# An antibody against a bacterial flavoprotein domain

How do you grip a surface that is charged and greasy at once? This site mixes lysines and arginines with hydrophobic side chains and accessible backbone, so a binder must make nonpolar contact without stranding polar groups. It belongs to a bacterial DNA/pantothenate metabolism flavoprotein C-terminal domain-containing protein.

The target sequence: MAIKNKRILITAGPTWVPIDAVRVISNIATGETGVLLADKLTKLGAKVTLLLGPAESCCLNKNIRLIRFKFFEELKNKLGKELKSKKYDILIHSAAVSDFRPVVTYNGKINSQKKSFVLKLKATPKLIGLFKKRMHSLFVIAFKFKPQAKTESLIREAKILQNKYGCDLVVANTTFGNRYLAYIVGKSCLSGPLGKKEHLAQGLIKTIKNII

Our starting antibody Fv: VH: EVQLQQSGPELVQPGASVKISCKTSGYPFANLTFHWVKQSHGKSLEWIGGIQVRKGKISYKQSFKDKATLTVDKSSSTAYMELNSLTSEDSAVYYCATLFVMYWGQGTLVTVSA VL: DILLTQSPAILSVSPGERVSFSCRASQSINNRLHWFQQRINGSPRLLIEYADQLSSGIPSRFSGSGSGTDFTLTINSVESEDIADYYCQQSYDNPYTFGSGTKLEIK

The predicted pose of the binder on its target:
Amino acid sequence: MAIKNKRILITAGPTWVPIDAVRVISNIATGETGVLLADKLTKLGAKVTLLLGPAESCCLNKNIRLIRFKFFEELKNKLGKELKSKKYDILIHSAAVSDFRPVVTYNGKINSQKKSFVLKLKATPKLIGLFKKRMHSLFVIAFKFKPQAKTESLIREAKILQNKYGCDLVVANTTFGNRYLAYIVGKSCLSGPLGKKEHLAQGLIKTIKNII
Amino acid sequence: EVQLQQSGPELVQPGASVKISCKTSGYPFANLTFHWVKQSHGKSLEWIGGIQVRKGKISYKQSFKDKATLTVDKSSSTAYMELNSLTSEDSAVYYCATLFVMYWGQGTLVTVSA
Amino acid sequence: DILLTQSPAILSVSPGERVSFSCRASQSINNRLHWFQQRINGSPRLLIEYADQLSSGIPSRFSGSGSGTDFTLTINSVESEDIADYYCQQSYDNPYTFGSGTKLEIK
């Protein structure tokens, strides 16, 4: 119904930031939720483009337009290019973007024989903030992960993110050991708890259909 | 930067087997998928198969399913391809590649002598 | 198996000229088409991934375009170091397949 022929841009998986010629900093993220959403939305007739980080991509739906990235700068540049050069209806920003990068990146390999090594880190820019002007006509869904978070704290932080960047929905998720919990936070609605990534994907798609 | 170092050239007799190694550095081995590619002299590239380290999933081109065996050794960060029952048609350069086919080894020449 | 047909087999151009390489797939492969350069005695080198994404470290004179069945690699100003064989490769379906290649010669 409302999903068919919608042009949907999805980011998924972690970014890397380099430390030296051979080492990177990365989040643990797998990109599983973003890949699951891309598959389900494609099966519903959406025109999906997936920007996928360093994660497993086997068994991807063959009708997904795929773009790969590894580093934060690659994701920034490729996301910017897509938003500038193509028309999208929905952005699902599920990539686990590194919040920090080294102040200094070393050209060579850092000597591993040192007893200790200290890295100074600085914040990376938020991608949804960088492209806010290009997102005026987009339905924007952001993701906020907080490990071992209580429901009230998780939802509060999602609303802060939503207000700061003007996101239409925020998926707020947490883990306790192997247990997964997610909430879908809108400006005037709340869905959840959702106990599995499959249930989150189904619930998010239902929420999108109800709003657009 | 990811580096792939393959084992050296092999001169073998028909009917023998050969095991080619592909040692990696510069990237977490568990996150890699290795692809193996054959290039006969003066000809194009031919995909043999691939192996995912984390899940152990292996896929082969049908024509190589009984010819090639792909394995990995996580402790040495090395991928292997074994070719069995060699004939003169197996004489080629064999490549390993990884990380979305971005990085390639230097190739291993296999020569099957009459 | 998905057949990739590259044409022409040989391109002969002068330095500074624009050149285009064609790759046609036997069925739609969306954007799962990649371009490689192989210099004499060298390993393949990824130039373009996913039809139009320039690989890291590749000069901006290289570009890619197309989707579905028809794909193009372009060098907007050929240089002498571009003498090589050029291959397209699809990752849409197993088995992955390569085109037969196009040889670039510099006059």

Numbering runs sequentially along each chain. Every structure and binding effect here is predicted, not measured. We compare each mutant with the current lead, initially the starting design.

## Light-chain Y50L and S56N

We begin in CDR-L2, where Y50 lies against target L66, I67 and R68, and S56 grazes target E74. Predicted affinity is far lower, and no reliable complex emerges. Perhaps leucine, lacking both ring and polar group, suits this strand poorly, though the edits are not separated.

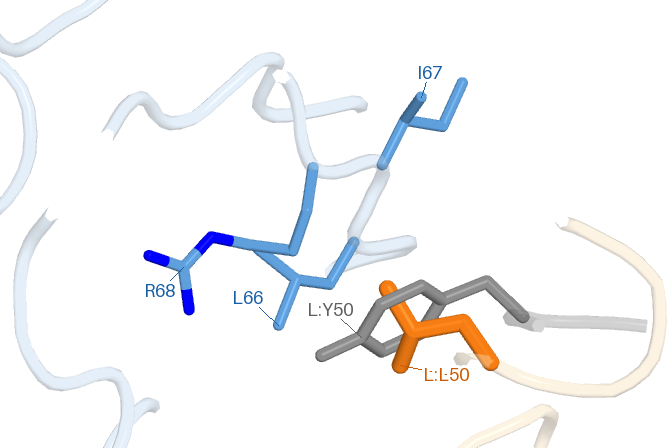
Light-chain Y50L beside target L66, I67 and R68, with the old side chain gray, the new orange and the target blue. In every panel, a dashed line is a polar contact in that particular model; the text counts only contacts that most of the models share.

## Heavy-chain Y27N; light-chain N31Q, R32M and Y92R

Y27 rests on target W16 and Y92 on target K62, while N31 and R32 hydrogen-bond to target backbone at L66, N61 and I64. The calculation strongly disfavors this mutant and cannot place it reliably. Methionine cannot donate arginine's hydrogen bonds, one plausible cause among several.

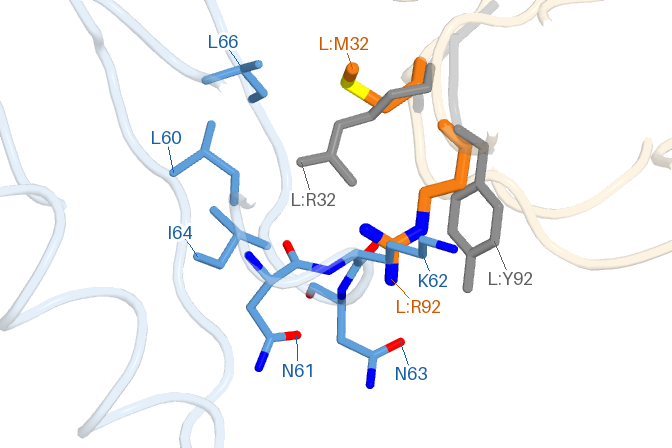
Light-chain R32M and Y92R, overlaid on the earlier pose, near target L60 through I64 and L66.

## Heavy-chain I58T and light-chain N94L

Neither original residue has a lasting contact with the target. The pair is predicted to be harmless, with no gain. Neither replacement engages the target, which probably explains the indifference.

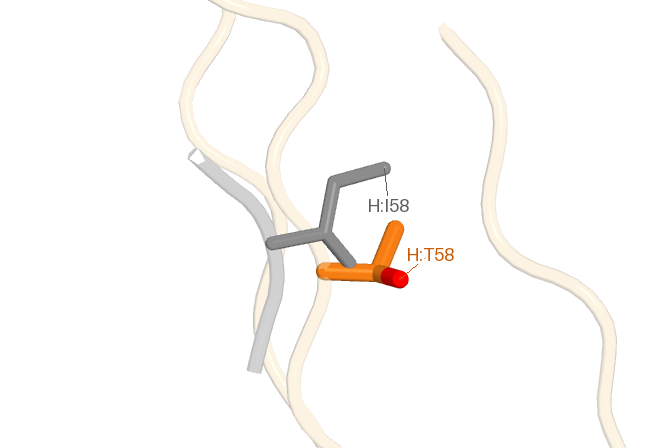
Heavy-chain I58T, with no target residue near enough to draw.

## Heavy-chain N31L and L32F

These CDR-H1 neighbors also start without stable target contacts. Changing them is expected to help, and this mutant becomes the current lead.

L31 now meets target W16, and heavy-chain F100 picks up target K70; F32 stays unengaged. Leucine against a tryptophan ring plausibly buries nonpolar surface, but we cannot divide the credit.

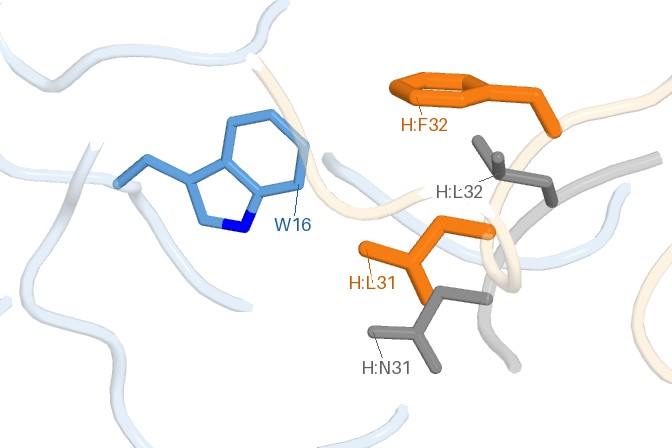
Heavy-chain N31L and L32F near target W16.

## Heavy-chain T33I and V101F

Again, neither old residue holds the target steadily. The mutant is far inferior by the score.

I33 reaches target E56, and F101 finds no partner. Heavy-chain F100 loses target K70, while light-chain R32 and D52 lose hydrogen bonds to target K62 and K81. Added bulk may shift the whole fit.

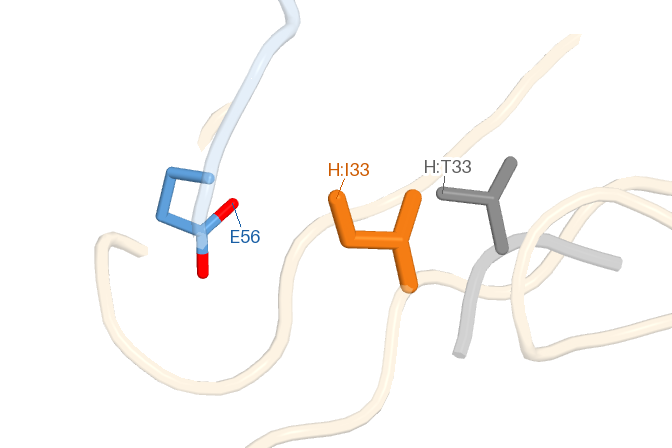
Heavy-chain T33I beside target E56.

## Heavy-chain F32I and light-chain N31W

F32 has no regular target partner, but N31 touches target R65 and bonds to the L66 backbone. The edits are expected to hurt badly, and the binding geometry is uncertain. Tryptophan may be too large for a place where a small amide meets backbone.

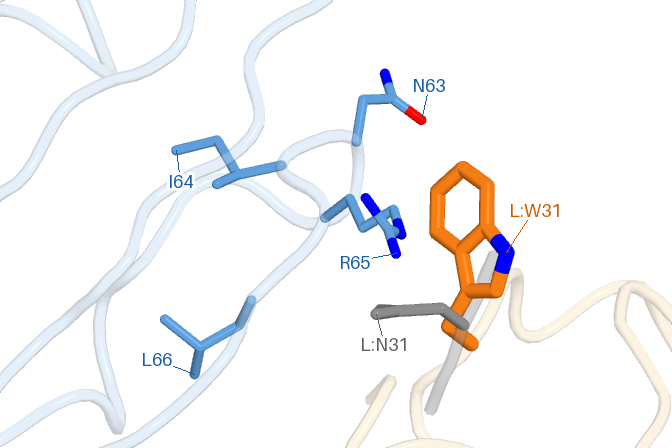
Light-chain N31W near target N63 through L66.

## Heavy-chain G26V; light-chain N30T, R32D and Q53E

G26 skims target A21 and V22, and Q53 leans on target I67. N30 and R32 bond to the backbone of the target's N61–I64 loop. Predicted affinity is much lower, with no dependable model of the complex. Acids might seem apt for a basic site, but aspartate cannot donate hydrogen bonds to backbone carbonyls, which may contribute.

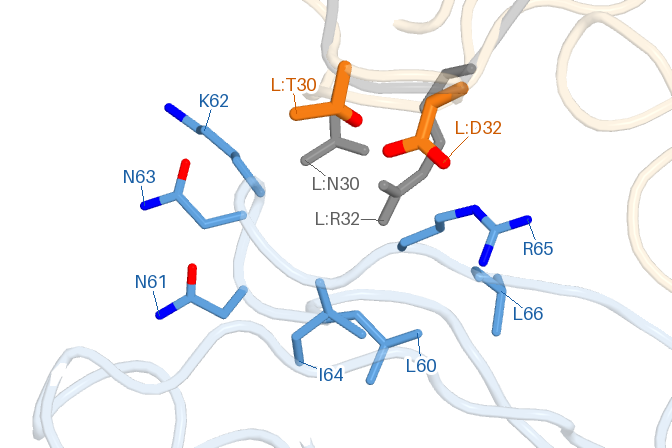
Light-chain R32D and N30T along target L60 through L66.

## Heavy-chain F100W and light-chain D52H

F100 sits against target R68 and K70. D52 forms a salt bridge with target R65 and a hydrogen bond with target K81. This pair is predicted to be very harmful, leaving the docking unresolved. Crowding by the larger ring or loss of the negative charge could be responsible.

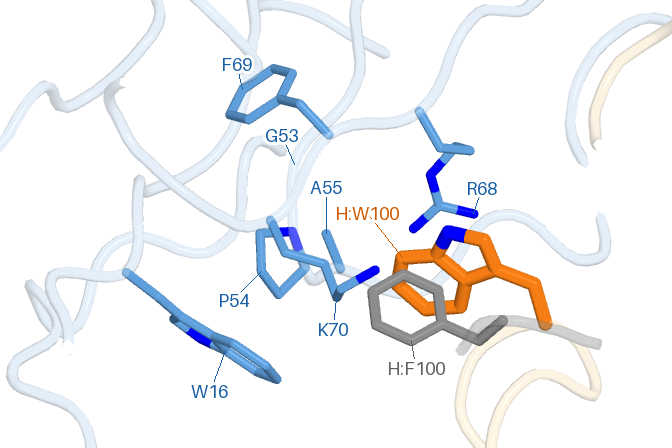
Heavy-chain F100W among target W16, G53 through A55 and R68 through K70.

## Heavy-chain Q52Y and light-chain Y50N

Q52 only brushes target C58, while Y50 covers target L66 and R68. The calculation favors this mutant, which takes over as the current lead.

Y52 settles against C58, and N50 both touches L66 and bonds to its backbone. Light-chain E49 gains contact with R68, though some contacts go, including heavy-chain K55's salt bridge to target E56. Asparagine offers a hydrogen bond that leucine could not, which may explain their different fates, but Y52 could also carry the gain.

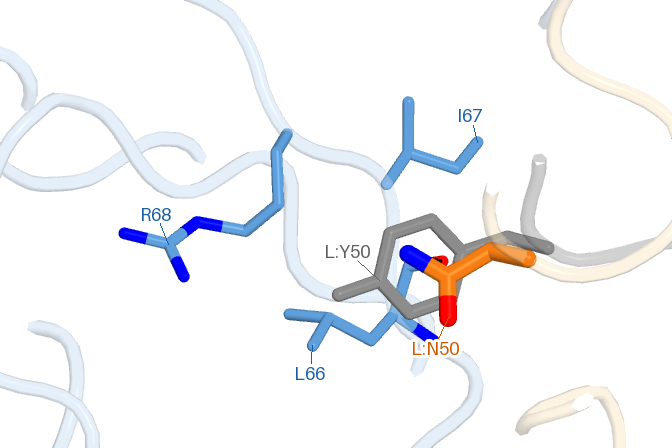
Light-chain Y50N beside target L66, I67 and R68.

## Light-chain R32H and N50Y

R32 bonds to target backbone at N61 and I64, and N50 at L66. Changing the first and reverting the second gives lower predicted affinity.

H32 keeps the I64 bond but loses N61; Y50 regains R68 but gives up the L66 bond. Light-chain E49 and D52 gain salt bridges to target K78 and R65, apparently too little compensation for the lost backbone bonds.

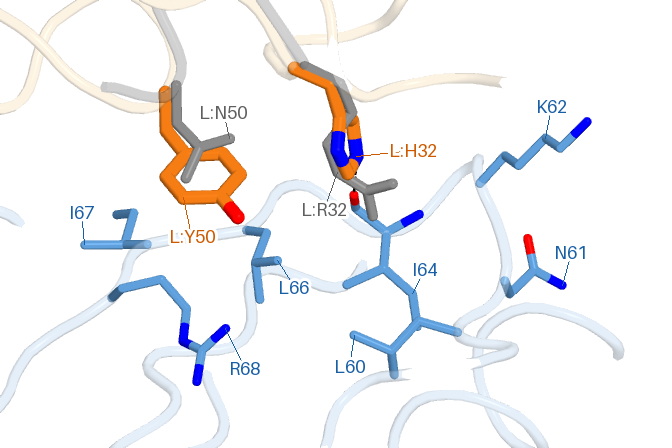
Light-chain R32H and N50Y near target L60 through K62, I64 and L66 through R68.

## Heavy-chain G26L and light-chain Y92N

G26 lightly touches target V22, and Y92 lies against target K62. This mutant is inferior by the score.

Both replacements keep those partners. However, light-chain D93 loses its packing against K62, and light-chain R32 leaves target L66 while gaining a bond to K62's backbone. The tyrosine ring may help position its neighbors.

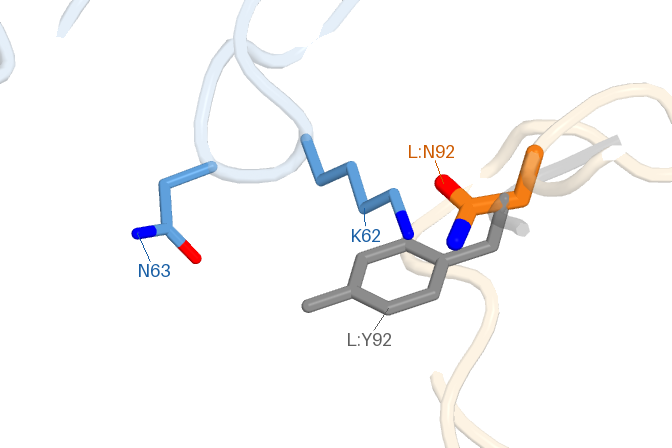
Light-chain Y92N near target K62 and N63.

## Heavy-chain Y27L and light-chain S56N

Y27 contacts target W16, and S56 is at the fringe of target E74. Predicted affinity is essentially unchanged, so the current lead stays.

Both contacts persist, suggesting that a hydrophobic side chain suffices at 27. With S56N tolerated here, Y50L becomes the likelier culprit in our first mutant.

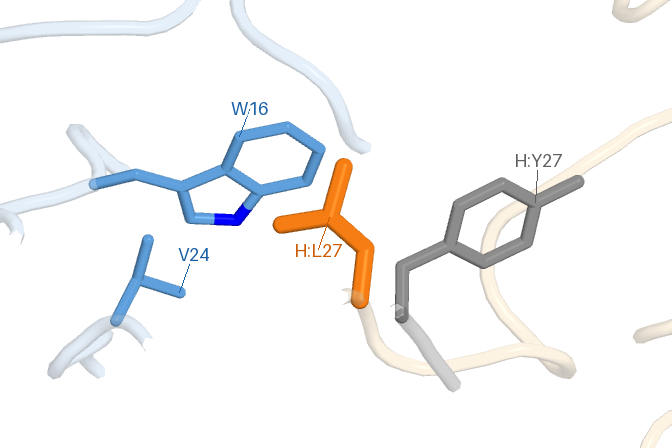
Heavy-chain Y27L beside target W16 and V24.

## Heavy-chain P28I, T33I and Y103K; light-chain N94T

Of the old residues, only Y103 reaches the target, glancing off K70. The combination is superior by the score and becomes the current lead.

I28 lightly touches target W16 and V24; the other replacements make no lasting contact. Heavy-chain R54 and K55 gain salt bridges to target E56, and heavy-chain F100 reaches W16. The benefit may be indirect, through loop positioning. T33I's presence here also casts suspicion on V101F for the earlier loss.

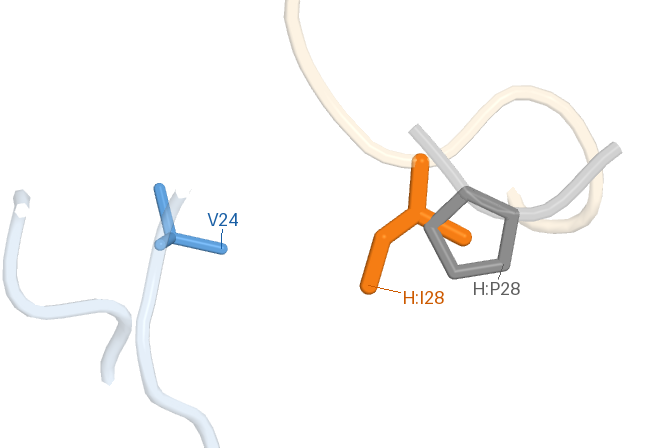
Heavy-chain P28I near target V24.

## Light-chain N31E and Q53F

N31 meets target R65 and the L66 backbone, and Q53 meets target I67. The edits are expected to hurt severely, and no trustworthy arrangement is found. Glutamate might attract R65, but like the glutamine and tryptophan tried here, it is larger than asparagine and may spoil the backbone bond. The phenylalanine's share is unknown.

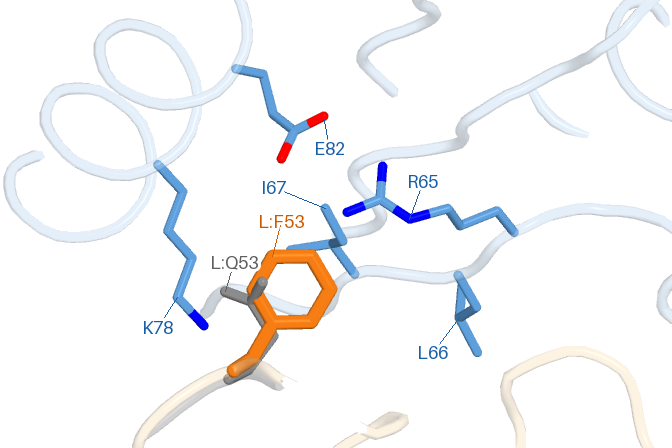
Light-chain Q53F, overlaid on the earlier pose, near target R65, L66, I67, K78 and E82.

## Heavy-chain K57R and light-chain Y92N

K57 grazes target C58, and Y92 rests on target K62. The calculation disfavors this pair.

R57 makes fuller contact with C58, and N92 retains K62, but light-chain R32 again loses target L66. The same loss in both Y92N mutants suggests that the tyrosine supports it.

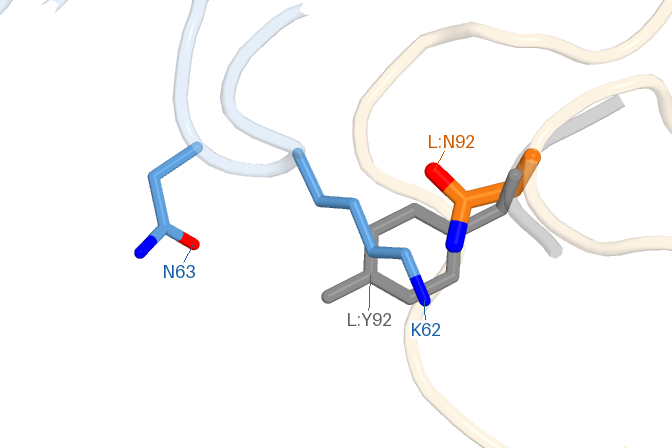
Light-chain Y92N next to target K62 and N63.

## Light-chain E49Y and Y92Q

Framework residue E49 has marginal contact with target R68, and Y92 still lies on target K62. Predicted affinity is far lower, without a credible bound structure. Removing an acid from basic surroundings and losing the ring at 92 may both matter.

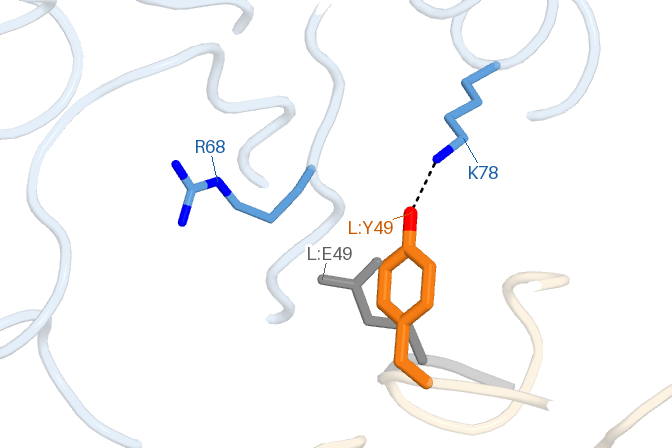
Light-chain E49Y near target R68 and K78.

## What this target wants

The best design carries heavy-chain P28I, N31L, L32F, T33I, Q52Y and Y103K, with light-chain Y50N and N94T. Its modelled interface is well defined, and the calculation strongly favors it over the start.

Its sequence: VH: EVQLQQSGPELVQPGASVKISCKTSGYIFALFIFHWVKQSHGKSLEWIGGIYVRKGKISYKQSFKDKATLTVDKSSSTAYMELNSLTSEDSAVYYCATLFVMKWGQGTLVTVSA VL: DILLTQSPAILSVSPGERVSFSCRASQSINNRLHWFQQRINGSPRLLIENADQLSSGIPSRFSGSGSGTDFTLTINSVESEDIADYYCQQSYDTPYTFGSGTKLEIK

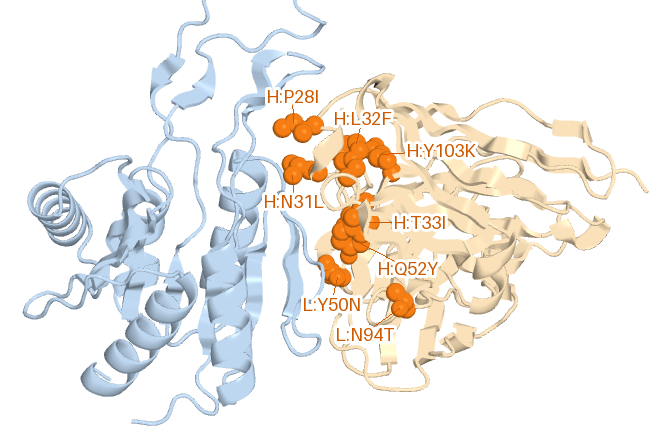
The final complex, with the target pale blue, the binder pale orange and changed side chains as orange spheres.

On the light chain, the predictions favor hydrogen-bond donors matched to the backbone of target K62–L66: N30, N31, R32 and N50. They also favor keeping Y92 against target K62, and the acids D52 and D93 opposite target R65 and K62.

On the heavy chain, they favor hydrophobic side chains at 27, 31 and 100 around target W16, with F100 also spanning target P54, R68 and K70. Y52 covers target C58, while R54 and K55 pair with target E56.

The predictions argue against enlarging light-chain N31 or heavy-chain F100 and V101, replacing light-chain R32 or Y92, putting leucine at light-chain 50, or removing the light-chain acids at 49 and 52. Because every mutant combines edits, these single-position preferences remain inferences.